A tryptophan in a loop, with tyrosines nearby and a short helix following it, marked the binding site on the target, the [ribosomal protein bS18]-alanine N-acetyltransferase of Gammaproteobacteria. All structures were modeled, so every effect on binding is a prediction rather than a measurement.

Target sequence: MSAVLKQPAVSLRPMDPSDLSAIMAIEHRAYDYPWSEGVFLDCLRVGYCCWVCTNGEAIVGYAVMSVGGGEAHLLNICVSPEFRRQGLGRRLLDHMLDLAQQHNSDMALLEVRASNLAAIGLYRSMGFNEVGLRMGYYPAPNGKEDAIILARSLML

Starting 88-residue minibinder, the first baseline: SEIVDELMRRVRRALRENPELPESIDEAIEVIEKEFEEGNVREALRKLAEIYGGEYDELEEIFREIPEYGEELDLFLRRVLILFRLRQ

Here is the predicted structure of the unmutated complex.
Amino acid sequence: MSAVLKQPAVSLRPMDPSDLSAIMAIEHRAYDYPWSEGVFLDCLRVGYCCWVCTNGEAIVGYAVMSVGGGEAHLLNICVSPEFRRQGLGRRLLDHMLDLAQQHNSDMALLEVRASNLAAIGLYRSMGFNEVGLRMGYYPAPNGKEDAIILARSLML
Amino acid sequence: SEIVDELMRRVRRALRENPELPESIDEAIEVIEKEFEEGNVREALRKLAEIYGGEYDELEEIFREIPEYGEELDLFLRRVLILFRLRQ
Repeated sequence: MSAVLKQPAVSLRPMDPSDLSAIMAIEHRAYDYPWSEGVFLDCLRVGYCCWVCTNGEAIVGYAVMSVGGGEAHLLNICVSPEFRRQGLGRRLLDHMLDLAQQHNSDMALLEVRASNLAAIGLYRSMGFNEVGLRMGYYPAPNGKEDAIILARSLML
Repeated sequence: SEIVDELMRRVRRALRENPELPESIDEAIEVIEKEFEEGNVREALRKLAEIYGGEYDELEEIFREIPEYGEELDLFLRRVLILFRLRQ
């Protein structure tokens, strides 16, 4: 049953520390170099925009964004592998960009692995453009991988 | 606060404008994280400013300009540590 038949019982809500065991399970399945639980806890503690996407009671995605000084920095965005290609990544990113505007951000920024063509495609479709490159920024099995810096204006 | 937002903007700009970090940044992160876990956050930050002063002049100025805010200072320093950890 694919995502096109009806709106799933998906909702978005603030992340809570009790979500972290489920988030860590997804993070480890999704990334070769996952964030630690401590990083997520610190993000919650400092008051970053930390949100989860749920299907019923199950967490199926999450995002962490820092806002301040007119800039929104999307630090992590993830959809569980089992729920990909159902529009959830776009929906979650749309929500985070709305939050950035509510926090008076003029620009949203992120870094992405150069090899992550699916994510780059999504970001470009949502108005992000390449504004830089960080050579050797990410760890990789054969050394390092470049990060592409993408940015989008949030101004009307 | 507006002061914390301004300081974070300056930290992000300094990190963004330095495409190659010195080899000692990993060592400084370890020192700061250890001091932070021991409750000596302001001293750890002063040590970071001393280590990176000549190589990160703007970061040194920012760290030396940090006023005593109590909880606000703690949250500011946690935000800085997050940036450093995600950089590495």

The first design carried D5S+I82A. Binder Asp5 had grazed target Gly68 and Gly69, while Ile82, in helix 5, had nestled against target Asp42, Cys43, Val46 and Tyr48. For this pair, predicted binding was lower. No reliable pose emerged, although alanine plausibly left that patch underfilled.

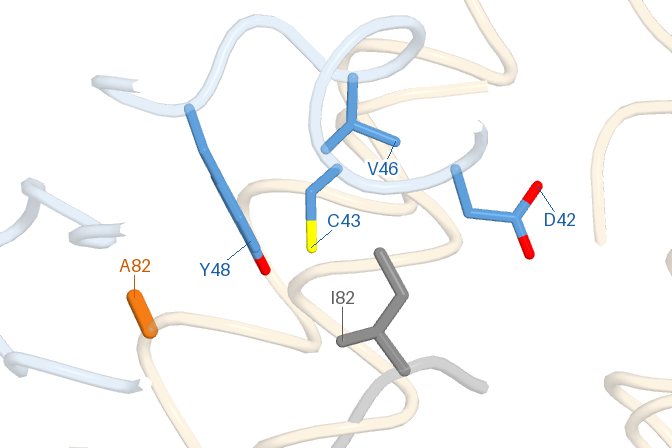
I82A overlaid on the earlier pose, with the old side chain gray, the new one orange, and target Asp42, Cys43, Val46 and Tyr48 blue. Here and below, any dashes link polar atoms that lie close in one sampled model; the text follows the consensus of the predictions, so the two can differ.

R79Y replaced a helix 5 arginine that lay against target Val46 and Tyr48. The variant showed a large loss of predicted affinity. It could not be placed with confidence, but a rigid aromatic ring may have fitted poorly there.

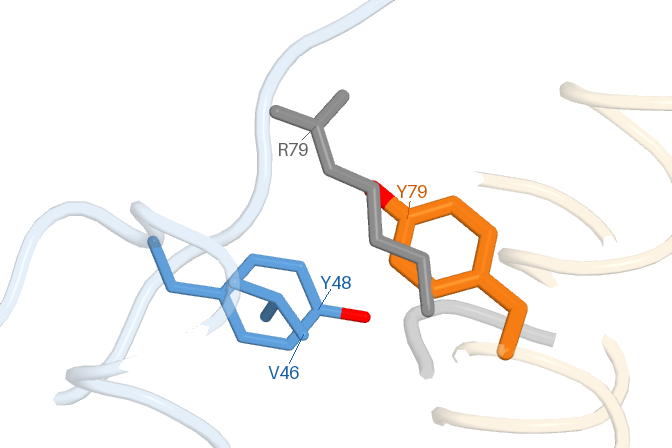
R79Y beside target Val46 and Tyr48.

R12Y+I82V+L86F+R87K altered Ile82 again, along with binder Arg12, which met target Ser66 and His73; Leu86, which rested on target Trp35 and Leu75; and Arg87, which brushed target Tyr137. Introducing them decreased predicted affinity. The pose was uncertain, and no single cause could be identified.

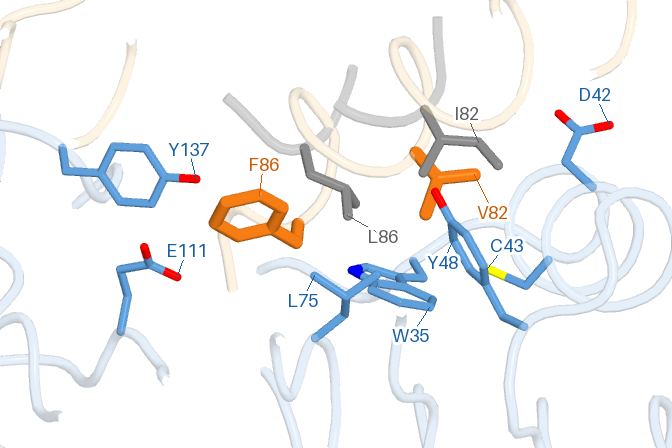
L86F and I82V amid target residues including Trp35, Cys43, Tyr48 and Leu75.

P22D changed a helix 2 proline that had no lasting contact with the target. For this substitution, predicted binding was much higher, and the design became the baseline. Asp22 formed a salt bridge with target Arg134, and binder Arg79 gained hydrogen bonds to target Tyr48 and Ser66. The charge pair probably supplied an anchor outside helices 1 and 5.

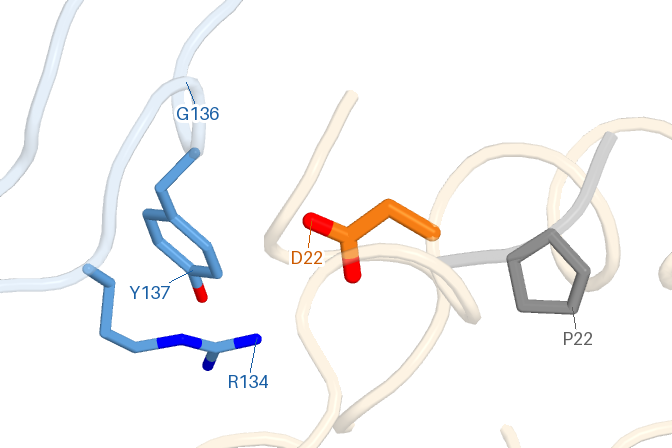
P22D near target Arg134, Gly136 and Tyr137, with the old binder overlaid on the new pose.

In R9E+P19I, binder Arg9 of helix 1 had hydrogen-bonded to the backbone of target Gly69, whereas Pro19 had no regular partner. The variant lost predicted affinity. Glu9 sat near target Glu71, suggesting repulsion, and the binder's Asp22 salt bridge disappeared.

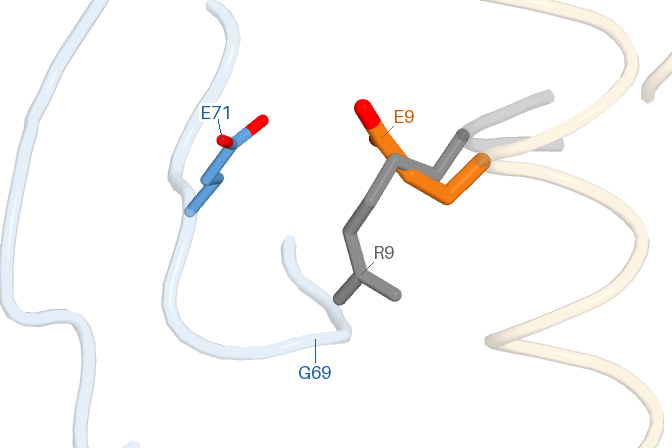
R9E beside target Gly69 and Glu71.

L15W+R87W replaced binder Leu15, whose backbone hydrogen-bonded to target Arg134, and Arg87 of the terminal loop, which lay on target Tyr137 near Lys144. Introducing the tryptophans sharply decreased predicted affinity. Both leaned on Tyr137, and Trp15 also on Arg134, but binder Arg79 lost its hydrogen bonds. The added bulk may have shifted helix 5.

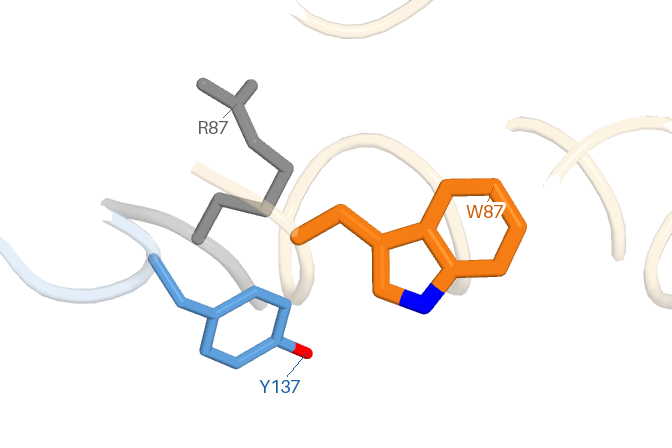
R87W beside target Tyr137.

D74E+R79K made conservative changes in helix 5, where Asp74 had no persistent contact and Arg79 engaged target Val46, Tyr48 and Ser66. For this pair, computed binding was higher, and both were carried forward. Glu74 remained unengaged, and Lys79 stayed against Val46 and Tyr48 without arginine's hydrogen bonds. The contacts did not explain the gain.

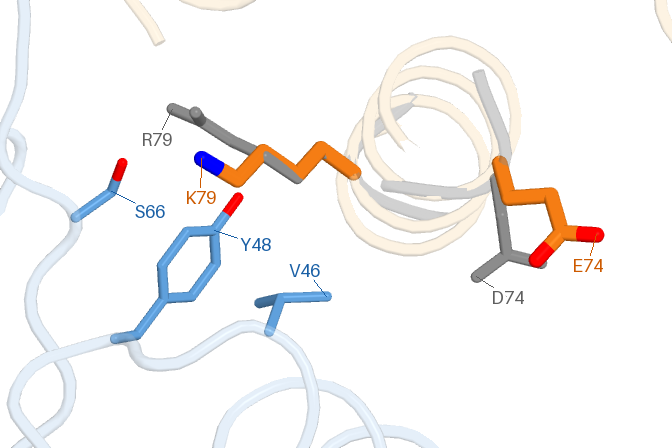
R79K and D74E with target Val46, Tyr48 and Ser66.

I29A+P67E+K79Q+L83Q changed that lysine and three binder residues lacking stable target contacts. The variant gained predicted affinity and became the baseline. Gln79 kept the packing and hydrogen-bonded to target Tyr48, Gln83 skimmed target Arg134 and Tyr137, and Ala29 and Glu67 found no partner. The backbone of binder Leu86 also bonded to target Trp35. Glutamine's amide may have suited the tyrosine hydroxyl, although its contribution was not isolated.

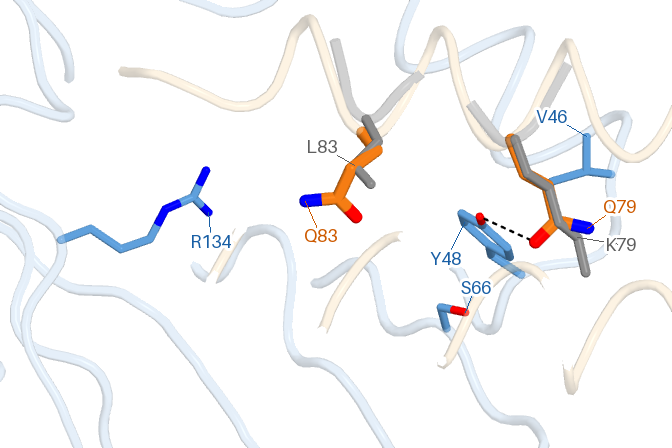
K79Q and L83Q with target Val46, Tyr48, Ser66 and Arg134.

R12Y+Q88S came next. Binder Arg12 had hydrogen-bonded to target Tyr48 and Ser66, and the terminal Gln88 had bonded to target Glu27 while resting on Tyr31 and Trp35. Introducing the pair greatly decreased predicted affinity. Tyr12 retained contact with target Ser66 and His73 but not Tyr48, and Ser88 disengaged, perhaps being too short to reach.

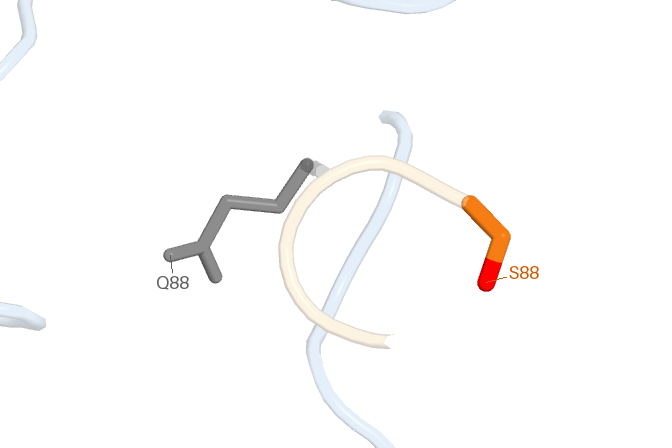
Q88S with the old binder overlaid on the new pose and no target residue near enough to draw.

R9K+Q79M+L86P+R87K altered binder Arg9, which met target Glu71; Gln79, bonded to target Tyr48; and Leu86 and Arg87, which spanned target Trp35, Leu75, Tyr137 and Pro139. For this set, predicted binding was much lower. Lys9 added a bond to the backbone of target Gly69, but Met79 made no hydrogen bond. The tail rearranged, with Pro86 moving onto target Tyr138 and Pro139, and Lys87 onto target Leu75 and Glu111. The new contacts apparently did not offset those lost, including helix 5 packing against target Val39 and Val46.

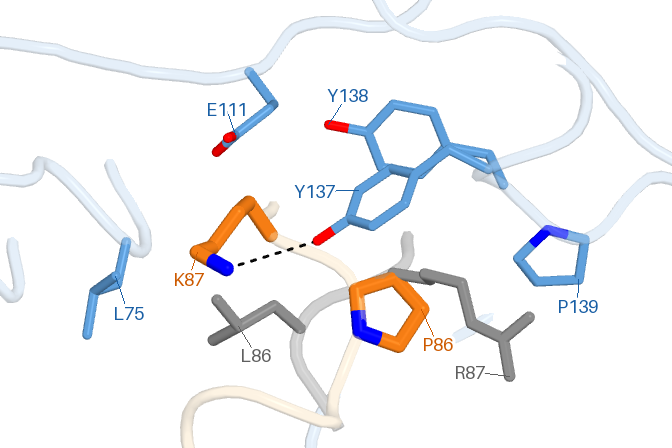
R87K and L86P near target Leu75, Glu111, Tyr137, Tyr138 and Pro139, with the old binder overlaid on the new pose.

Q79Y+R85K replaced the same glutamine and binder Arg85, which lay on target Val39. The variant showed a loss of predicted affinity. Both new residues preserved the packing, but the bond to target Tyr48 vanished, as did the salt bridge from binder Arg78 to target Asp42. Tyrosine again seemed ill suited to position 79.

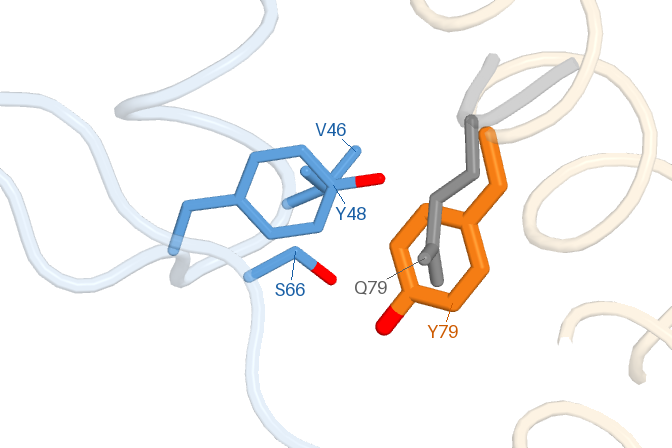
Q79Y beside target Val46, Tyr48 and Ser66.

In R16F+Q88V, binder Arg16 of helix 1 had touched target Ile149, and Gln88 had engaged target Glu27, Tyr31 and Trp35. Introducing these hydrophobic residues decreased modeled affinity. Phe16 lay against target Arg134 and Ile149, while Val88 only grazed target Pro139. As with serine at position 88, a loosened tail was a plausible cause.

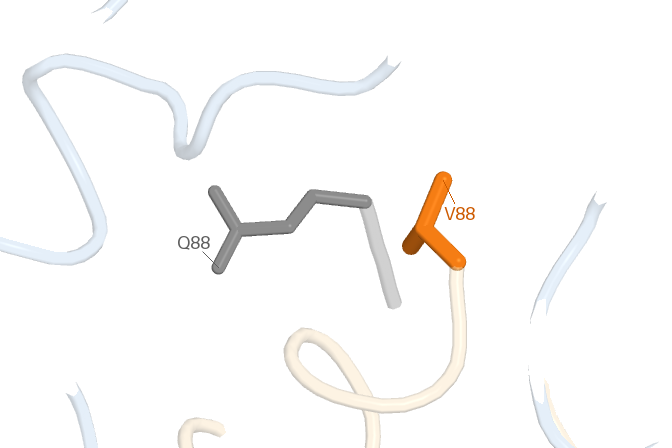
Q88V with the old binder overlaid on the new pose and no target residue within drawing range.

S24H+L86A changed an unengaged serine in helix 2 and the tail leucine that contacted target Trp35 and Leu75. For this pair, predicted binding was higher, making it the baseline. His24 made no lasting contact, and Ala86 still touched Trp35, without the backbone bond. Binder Arg87 now bonded to the backbone of target Tyr137 and lay on Tyr138, while binder Arg16 reached target Leu109. A smaller side chain may have let the tail settle, though neither substitution was tested alone.

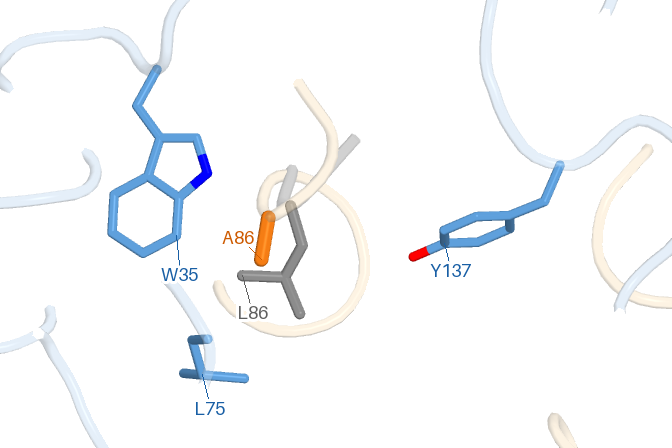
L86A with target Trp35, Leu75 and Tyr137.

L15Q+D22I replaced binder Leu15, in faint contact with target Arg134, and Asp22, which paired with that arginine and touched target Tyr137. The variant lost predicted affinity. Gln15 rested on Arg134 and Ile22 on Tyr137, but packing probably could not substitute for the salt bridge.

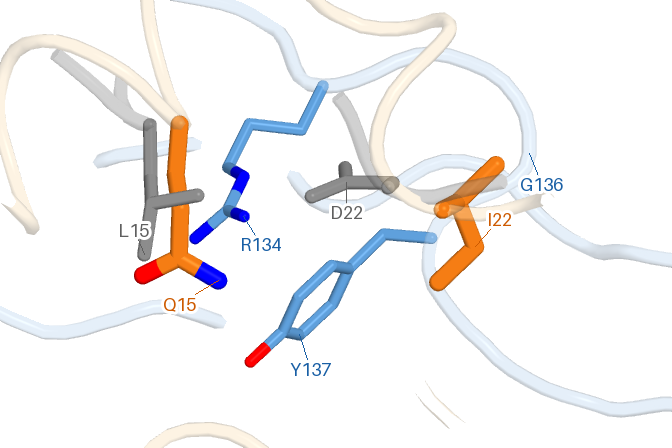
D22I and L15Q near target Arg134, Gly136 and Tyr137.

R16E+D22N+R78Q+Q79D changed binder Arg16, Asp22 and Gln79, whose target partners included Leu109, Arg134 and Tyr48, respectively, and Arg78, which paired with target Asp42 and lay along Arg45 and Val46. Introducing all four strongly decreased predicted affinity. Asn22 bonded to the backbone of target Met135, and Gln78 to Asp42 and Arg45, in place of the salt bridges. Glu16 kept only target Ile149, Asp79 kept its hydrogen bond but lost its packing, and binder Arg12 lost its bonds. Several of these losses probably contributed.

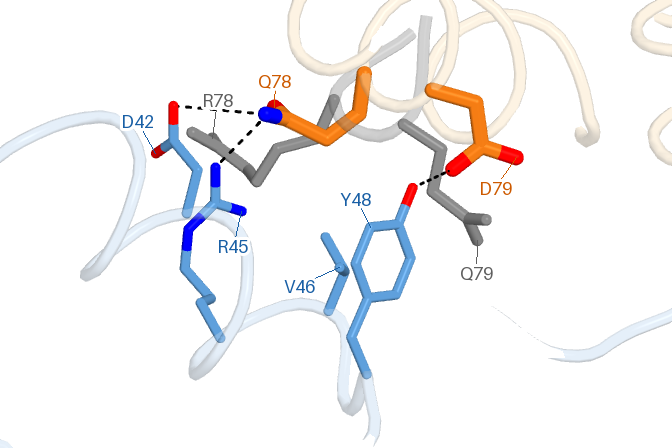
R78Q and Q79D with target Asp42, Arg45, Val46 and Tyr48.

The best design was the baseline established by S24H+L86A. Relative to the start it carried P22D+S24H+I29A+P67E+D74E+R79Q+L83Q+L86A, with far stronger predicted binding and a confidently modeled interface.

Final sequence: SEIVDELMRRVRRALRENPELDEHIDEAAEVIEKEFEEGNVREALRKLAEIYGGEYDELEEIFREIEEYGEELELFLRQVLIQFRARQ

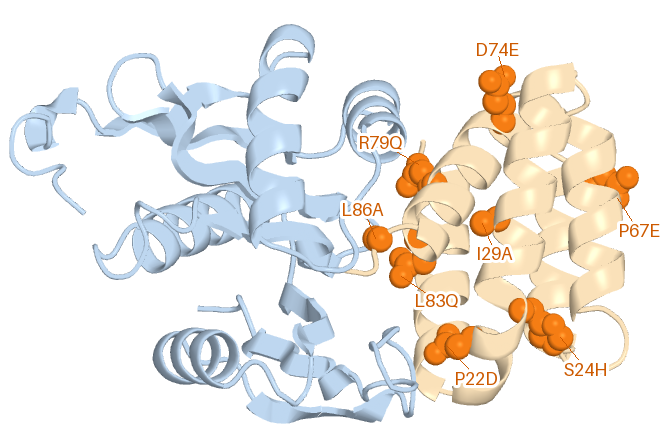
The final complex, with the target pale blue, the binder pale orange and side chains differing from the start as orange spheres.

Overall, the predictions favored an aspartate at binder position 22 facing target Arg134, the only gain traced to a single substitution. Along helix 5, they favored Arg78 paired with target Asp42, hydrophobic Ile82 against target Cys43, Val46 and Tyr48, and a flexible, polar, nonacidic residue such as glutamine at 79. In helix 1, they favored arginines at 9, 12 and 16, facing target Glu71, Ser66 and Ile149, respectively. In the tail, they favored a small alanine at 86 on target Trp35, Arg87 along target Tyr137 and Tyr138, and Gln88 reaching target Tyr31 and Trp35. They disfavored tyrosine at 79 and, on the weaker evidence of combined substitutions, acids at 9, 16 or 79, tyrosine at 12, tryptophans at 15 and 87, phenylalanine or proline at 86, shorter residues at 82 or 88, and removal of either salt bridge.